# Design review: a nanobody against a Xylella fastidiosa antirestriction protein

The target is an antirestriction protein from Xylella fastidiosa, and the sequence used here may cover just one domain of it.

Target sequence: MNTPKNPITVSEVPEGDLGFMLTQLREDLIIRSESVICIWMRRLCKHYSGALWHYYRLSNGGFYMAPDLDELLEIQVDGNGFNGKMSADAAGIVATLFGLNHLVTEVAERDAVEVLIKRHELLYEFAIGHPEATAIFDAID

Starting nanobody (VHH, 115 residues): QLQLVESGGGLVQAGGSMRLSCAASRNIGFFLVGWHRQAPGKQRELVAKIFWKSAYYADSVKGRFTISRDNTKNTVYLQMNSLKVEDTAVYYCAAFDASNSEDYWGQGTQVTVSS

Backbone model:
């Protein structure tokens, strides 16, 4: 296992920072990505009934979004049989990875695909060092 | 620097099944990989593409073809069911490496569907 020399840090994006997501995705993909990620959260967490979502900035240039919830969420992934509990933060990472994964195959334009793959890769890299990495990687397996 | 080798093509009767393989010379983890085909006198067209767990299919093959990947073998598959004469084409594997914005192509494998 590699020893991290420069750990990837995370910070919450302030609600008023409307320009952050334009640094991450083309404008038309921002709205679609929010929709797709929210759909994935509903699929993954049967008892999810909605929440306020926050964006999180990663020091490697990536992002994710996650709901503002305090309790552990029960996550069920049909494709691989995962069933487990994780924080809302970890669940948001899982939903964002699935959402970006979906978008990569949905869009046709080369430059959009390139950016989506980059954001997916950057978030994947962050997830390796996450305190709940085992649950995250079991879920997206 | 990435080599792609297709296999599994050949002659099959209409209504039959066939599985194509695309073996990559190295790990294709963050590559977008797809199958394209070119029928005689036609332009090359996308058939299916896959990135990790997500796939897209052209309307003409949706419900009949399934793309999948096995990362332990660095291989992408195209399972083709309910084959039609119009599926006759040379099938090409392609991979897009977003890190250097490069495409890699195999040399193709012939699929011929006879009635």
């Amino acid at each position: 296992m590699n020893t991290p020399k420069n750990p990837i840090t995370v910070s919450e994006v302030p609600e008023g920072d409307l320009g952050f997501m334009l640094t991450q995705l083309r404008e038309d993909l921002i709205i679609r990505s929010e929709s797709v990620i929210c759909i994935w959260m509903r699929r993954l967490c049967k008892h999810y009934s909605g929440a306020l979502w926050h964006y999180y900035r990663l020091s490697n240039g990536g992002f994710y979004m996650a709901p503002d919830l305090d309790e552990l969420l029960e996550i069920q992934v049909d494709g691989n049989g995962f069933n487990g509990k994780m924080s809302a933060d970890a669940a948001g990472i899982v939903a964002t990875l699935f959402g970006l994964n979906h978008l990569v195959t949905e869009v046709a334009e080369r430059d959009a695909v390139e950016v989506l793959i980059k954001r997916h890769e950057l978030l994947y890299e962050f997830a390796i060092g996450h305190p709940e990495a085992t649950a995250i990687f079991d879920a997206i397996d | 620097q990435l080599q792609l080798v297709e296999s599994g093509g050949g002659l099959v009767q209409a209504g039959g099944s066939m599985r194509l393989s695309c073996a990559a010379s190295r790990n294709i983890g963050f590559f977008l990989v797809g199958w394209h085909r070119q029928a005689p006198g036609k332009q090359r067209e996308l058939v299916a593409k896959i990135f990790w767990k997500s796939a897209y299919y052209a309307d003409s093959v949706k419900g009949r073809f399934t793309i999948s990947r096995d990362n332990t073998k660095n291989t992408v598959y195209l399972q083709m069911n309910s084959l039609k004469v119009e599926d006759t084409a040379v099938y090409y594997c392609a991979a897009f490496d977003a890190s250097n914005s490069e495409d890699y192509w195999g040399q193709g494998t012939q699929v011929t569907v006879s009635s």

Numbering runs sequentially along each chain, without an antibody numbering scheme. The site is a mostly helical surface between target N101 and Y124. It combines the hydrophobic V104, V113 and I117 with polar residues such as N101, T105 and H120, and with the charged E106, R110, E114 and E121.

In the starting nanobody, F30 of CDR1 lies against target E121 and Y124. CDR2 sets F51 and W52 against target H120 and its neighbours, while K49, S54 and Y56 gather around target T105. CDR3 covers target R110, V113, E114 and I117.

Every structure and binding outcome here is a prediction, with no affinity measurement behind it. Each round is compared with the parent sequence, meaning the best design up to that point.

## 1. G29R and Y56K

With G29R in CDR1 and Y56K in CDR2, computed binding goes up. Binder K56 keeps the tyrosine's contact with target T105 and adds a salt bridge to target E106. Binder R29 grazes target Y124, where glycine makes no lasting contact, and binder W52 gains a contact with target N101. The new charge pair is a plausible cause, though neither mutation is tested alone. Both enter the parent sequence.

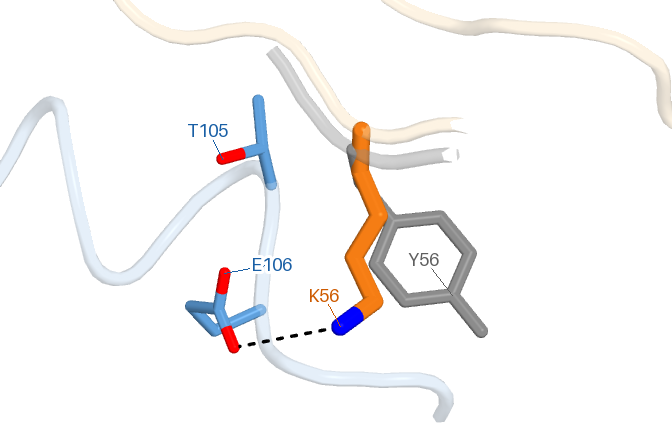
Y56K beside target T105 and E106, with the old side chain in gray, the new one in orange and target residues in blue. The close-ups each come from a single predicted structure, whose polar contacts are dashed; only those that persist from model to model count as bonds in the text.

## 2. F30I and F96W

The variant carrying F30I in CDR1 and F96W in CDR3 is predicted to bind far worse. Binder I30 still touches target E121 but gives up Y124, while W96 meets the same target residues as phenylalanine: R110, V113 and E114.

CDR2 also changes. It gains backbone hydrogen bonds to target N101, but loses F51's packing there, the K49 hydrogen bond to the target V107 backbone and the K56 salt bridge. The altered side chains may seat the binder differently, although their effects cannot be separated. Neither is kept.

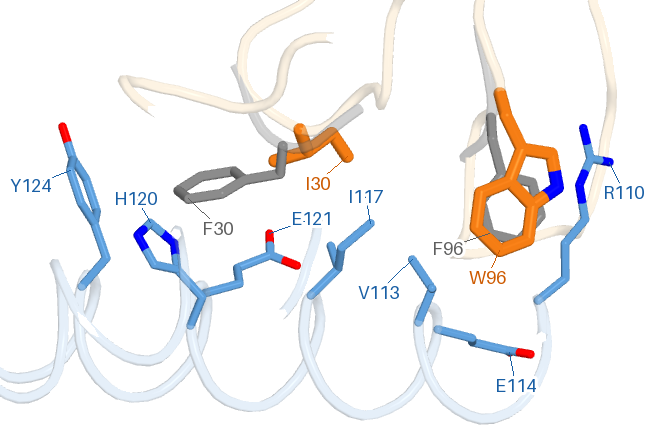
F96W and F30I with target R110, V113, E114, I117, H120, E121 and Y124.

## 3. F30D

F30D alone ranks lower than the parent sequence. A ring resting on target E121 and Y124 gives way to a short, negatively charged side chain close to E121. Repulsion between the two carboxylates is a likely reason for the drop. F30 stays.

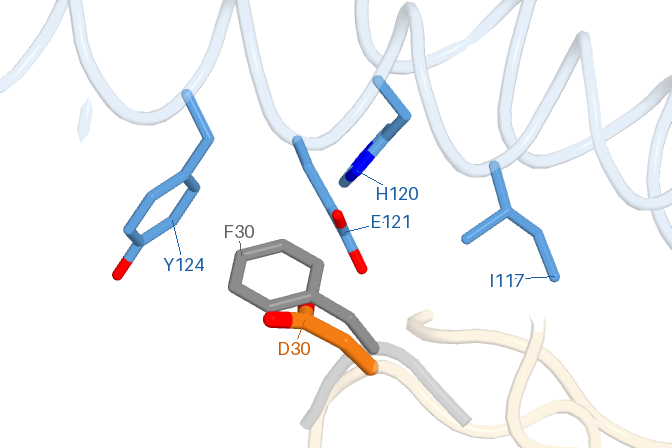
F30D with target I117, H120, E121 and Y124.

## 4. L32Y

L32Y, in CDR1, is predicted to be very harmful. The parent's leucine sits against target V113, a good match between two aliphatic side chains. The tyrosine variant cannot be placed reliably on the target, so its contacts are unknown. A long, rigid ring may simply not fit here, and the mutation is dropped.

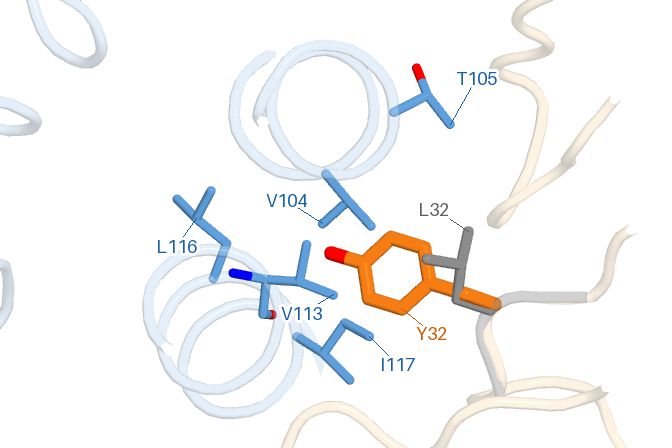
L32Y laid onto the parent's pose, with target V104, T105, V113, L116 and I117.

## 5. F30S and A55Q

Together, F30S and the CDR2 mutation A55Q are predicted to be harmless, ranking about level with the parent sequence. Binder S30 only brushes target I117 and E121, and Q55 has the same marginal contact with target T105 as alanine. At target N101, binder F51 gains a backbone hydrogen bond while W52 loses its contact.

The ring at position 30 therefore seems dispensable in this combination, although compensation by Q55 cannot be excluded. With no gain, the parent sequence is unchanged.

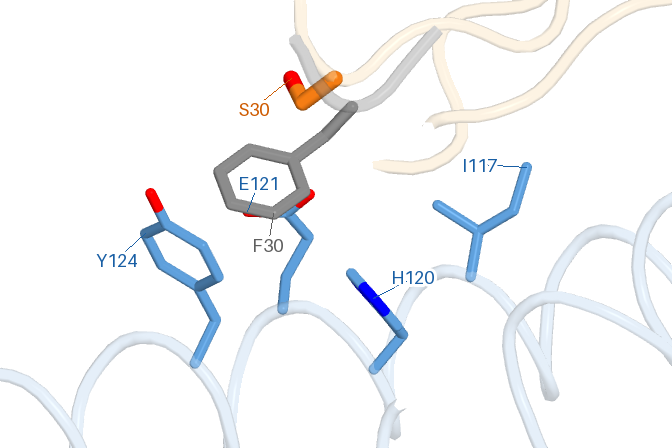
F30S with target I117, H120, E121 and Y124.

## 6. F30L

Computed binding goes down with F30L. Leucine holds on to target E121 but not Y124. Binder K56 also loses its salt bridge to target E106, while F51 and S54 gain backbone hydrogen bonds to target N101.

The missing Y124 contact is an incomplete explanation, since the serine variant lacks it too and holds its rank. The changes in CDR2 may matter, but the contacts do not settle this. F30 is retained.

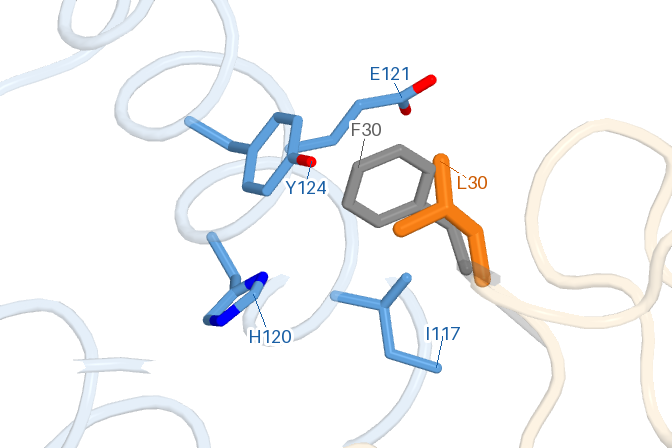
F30L with target I117, H120, E121 and Y124.

## 7. L32F and S101A

Combining L32F with S101A in CDR3 makes the design far less likely to bind, by the model. No dependable pose emerges. In the parent, L32 touches target V113, and binder S101 hydrogen bonds to target R110 and E114.

Alanine lacks the serine hydroxyl, and phenylalanine again puts a ring at position 32. Crowding there would agree with round 4, but either mutation could be responsible. Both are discarded.

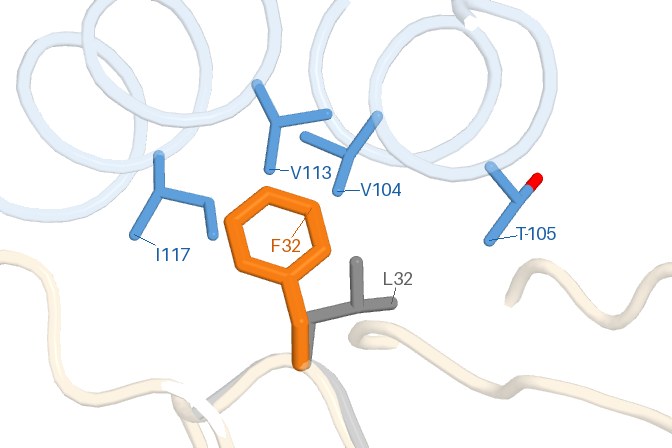
L32F laid onto the parent's pose, with target V104, T105, V113 and I117.

## 8. S54T and F96E

The pair S54T, in CDR2, and F96E ranks far lower. Binder T54 preserves serine's hydrogen bond to target N101 and its packing on N101 and T105, and also reaches target H102. Binder E96 keeps only target V113 from the phenylalanine's packing partners and brings a negative charge near target E114. Nearby, binder A98 trades target E114 for K118.

Lost packing and repulsion at position 96 look like the stronger explanation, though S54T is not cleared. Neither mutation goes forward.

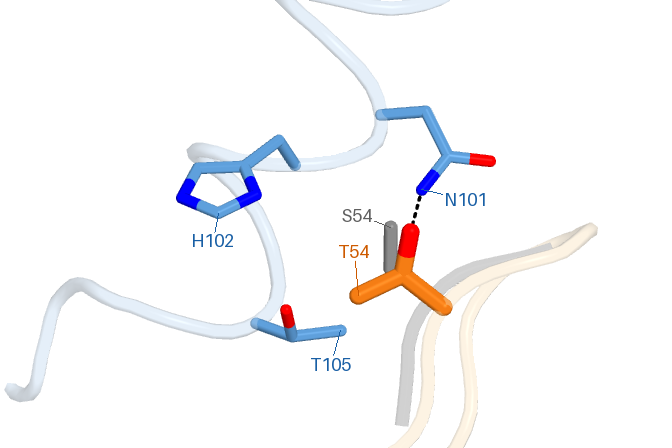
S54T with target N101, H102 and T105.

## 9. K49L and K53W

Computed binding falls steeply with the CDR2 mutations K49L and K53W. Binder K49 lies on target T105 and hydrogen bonds to the backbone of target V107. Leucine, shorter and with no side-chain donor, does neither. Binder W53 gives up the lysine's hydrogen bonds to target N101 and D141, instead lying on target F98, I140 and D141 and bonding to the I140 backbone. The K56 salt bridge also disappears.

The added aromatic packing apparently cannot offset the lost polar contacts, but the cost cannot be assigned to one position. The parent sequence stands.

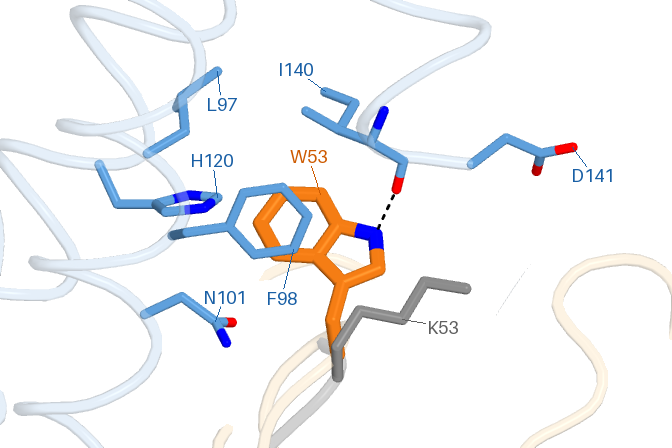
K53W with target L97, F98, N101, H120, I140 and D141.

## 10. K53G and D103Y

With K53G and the CDR3 mutation D103Y, the nanobody is predicted to bind better. Glycine gives up the lysine's contacts with target N101 and D141 and makes no stable ones of its own. Binder Y103 replaces a salt bridge to target R110 with packing against the same residue, and binder L32 gains a contact with target V104.

An aromatic ring can be a good partner for arginine, while an exposed salt bridge often contributes little because water competes for both charges. Glycine may also ease the CDR2 turn. The gain belongs to the pair, and both join the parent sequence.

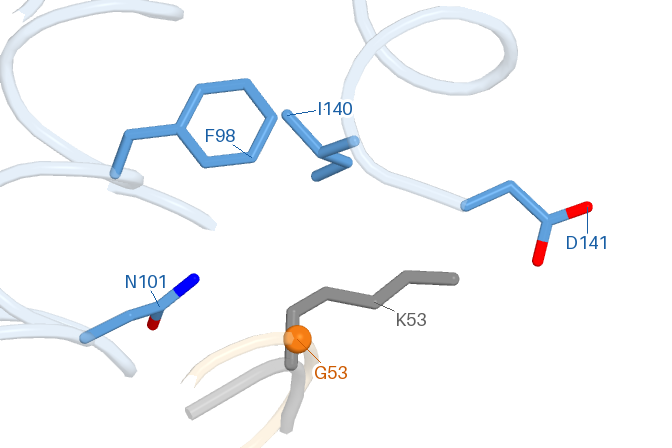
K53G with target F98, N101, I140 and D141.

## 11. W52L

W52L, in CDR2, leaves the design much less likely to bind, by the model. The parent's tryptophan spans target N101, H120, Y124 and I140, whereas the leucine variant has no trustworthy placement. This single mutation suggests that the broad indole ring is an anchor that a smaller hydrophobic side chain cannot replace. W52 stays.

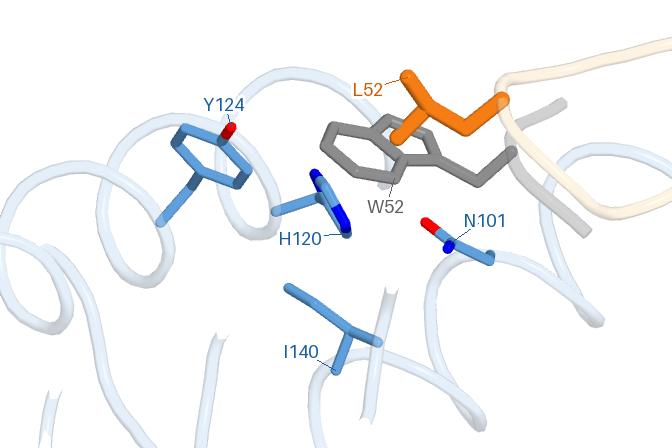
W52L with target N101, H120, Y124 and I140.

## 12. S54N

S54N is predicted to be strongly harmful. Binder S54 fits against target N101 and T105 and hydrogen bonds to the backbone of target H102. Asparagine makes no persistent contact, the nanobody shifts on the target, and binder K56 comes away from target T105. Although both side chains are polar, the larger amide probably cannot reproduce serine's close fit. The mutation is not kept.

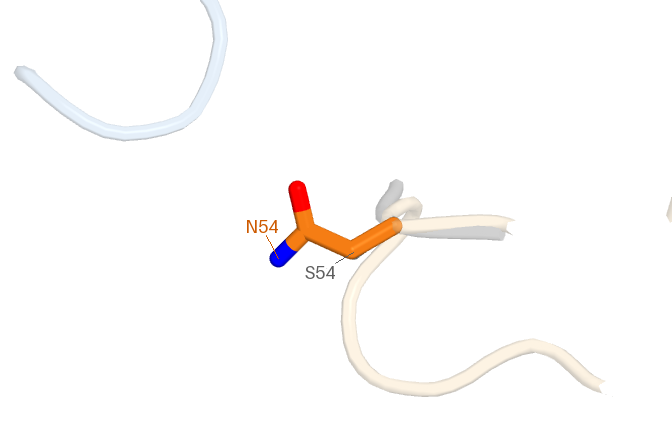
S54N with the parent binder laid onto the new pose, where no target residue is close enough to be drawn.

## 13. F96N and Y103F

Mutating CDR3 with F96N and Y103F sends computed binding sharply down. In the parent, both rings touch target R110, and F96 also covers target V113 and E114. The variant's pose is too uncertain to read.

Y103F removes only a hydroxyl, whereas F96N exchanges a hydrophobic ring for a small polar group. That makes F96N the likelier cause on chemical grounds, though it is not isolated. Both are dropped.

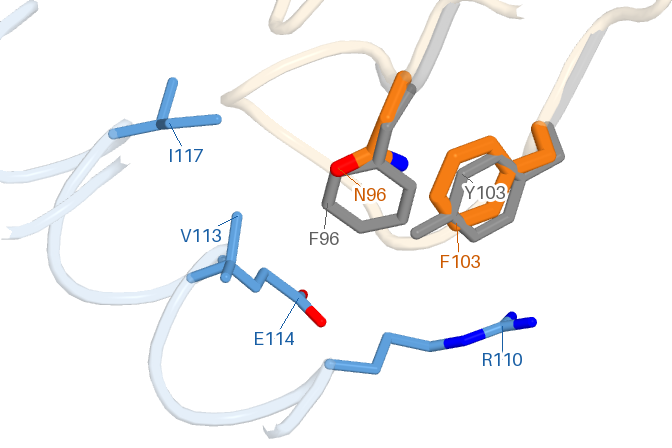
F96N and Y103F laid onto the parent's pose, with target R110, V113, E114 and I117.

## 14. F51Y

F51Y, in CDR2, is predicted to be helpful. Tyrosine keeps the phenylalanine's packing on target N101, V104, I117 and H120, and adds a hydrogen bond to H120. With no other mutation present, the likely explanation is that the hydroxyl finds a polar partner without disturbing the ring's fit. Y51 enters the parent sequence.

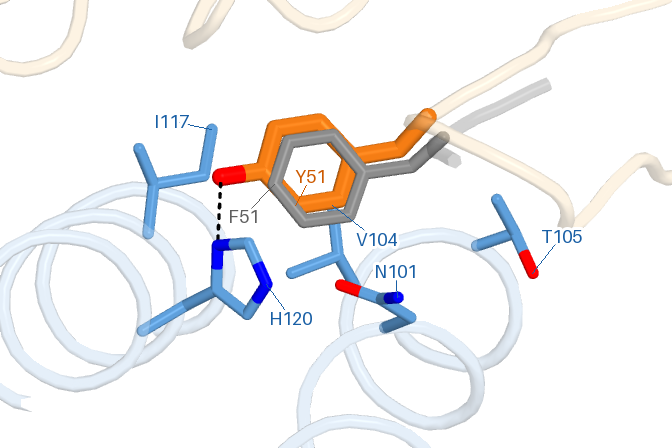
F51Y with target N101, V104, T105, I117 and H120.

## 15. Y51W and A98Y

Y51W together with A98Y in CDR3 ranks far lower. The parent's Y51 hydrogen bonds to target H120 and shares target I117 with binder A98, which also touches target E114. The variant yields no reliable pose. Both mutations add bulk around the same part of the target, and tryptophan removes the hydroxyl, so crowding and a lost hydrogen bond are both plausible. Neither mutation is adopted.

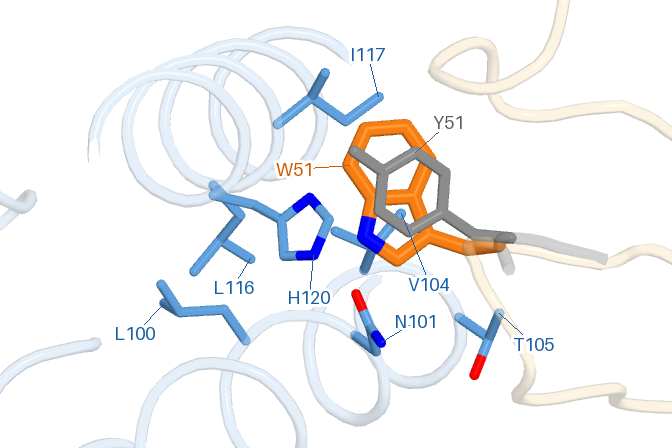
Y51W laid onto the parent's pose, with target L100, N101, V104, T105, L116, I117 and H120.

## The resulting design

The best design comes from round 14 and carries G29R, F51Y, K53G, Y56K and D103Y. It is predicted to bind far better than the starting nanobody, and its interface is modelled with confidence.

Final sequence: QLQLVESGGGLVQAGGSMRLSCAASRNIRFFLVGWHRQAPGKQRELVAKIYWGSAKYADSVKGRFTISRDNTKNTVYLQMNSLKVEDTAVYYCAAFDASNSEYYWGQGTQVTVSS

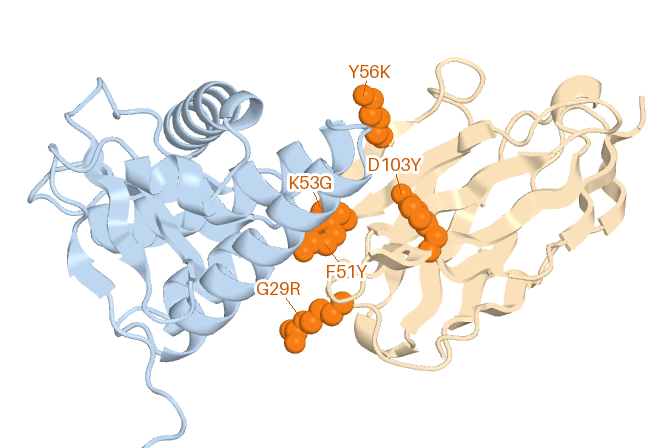
The whole final complex, with the target in pale blue, the binder in pale orange and the side chains that differ from the start as orange spheres.

## What this target wants from a binder

The predictions favor an aromatic core in CDR2. Binder Y51 covers target V104 and I117 while hydrogen bonding to H120, and binder W52 spans target N101, H120 and Y124. Beside them, the small S54 fits against target N101 and T105. In CDR1, the aliphatic L32 meets target V104 and V113. Each of these choices is supported by a single mutation.

In CDR3, the predictions favor rings at 96 and 103 against target R110, with a small A98 and a hydrogen-bonding S101. They also favor K49 reaching the target backbone, glycine at 53, and R29 and K56 against target Y124 and T105 respectively. These preferences rest on paired mutations and are less certain. The K56 salt bridge to target E106 is absent from the final interface, so it should not be treated as a requirement. Binder position 30 ranks better with phenylalanine than with leucine or aspartate, yet tolerates serine alongside A55Q.

By the model, the changes to avoid are acidic side chains facing target E114 or E121, rings at binder position 32, leucine at 52, asparagine at 54, and added bulk at 51 and 98 together.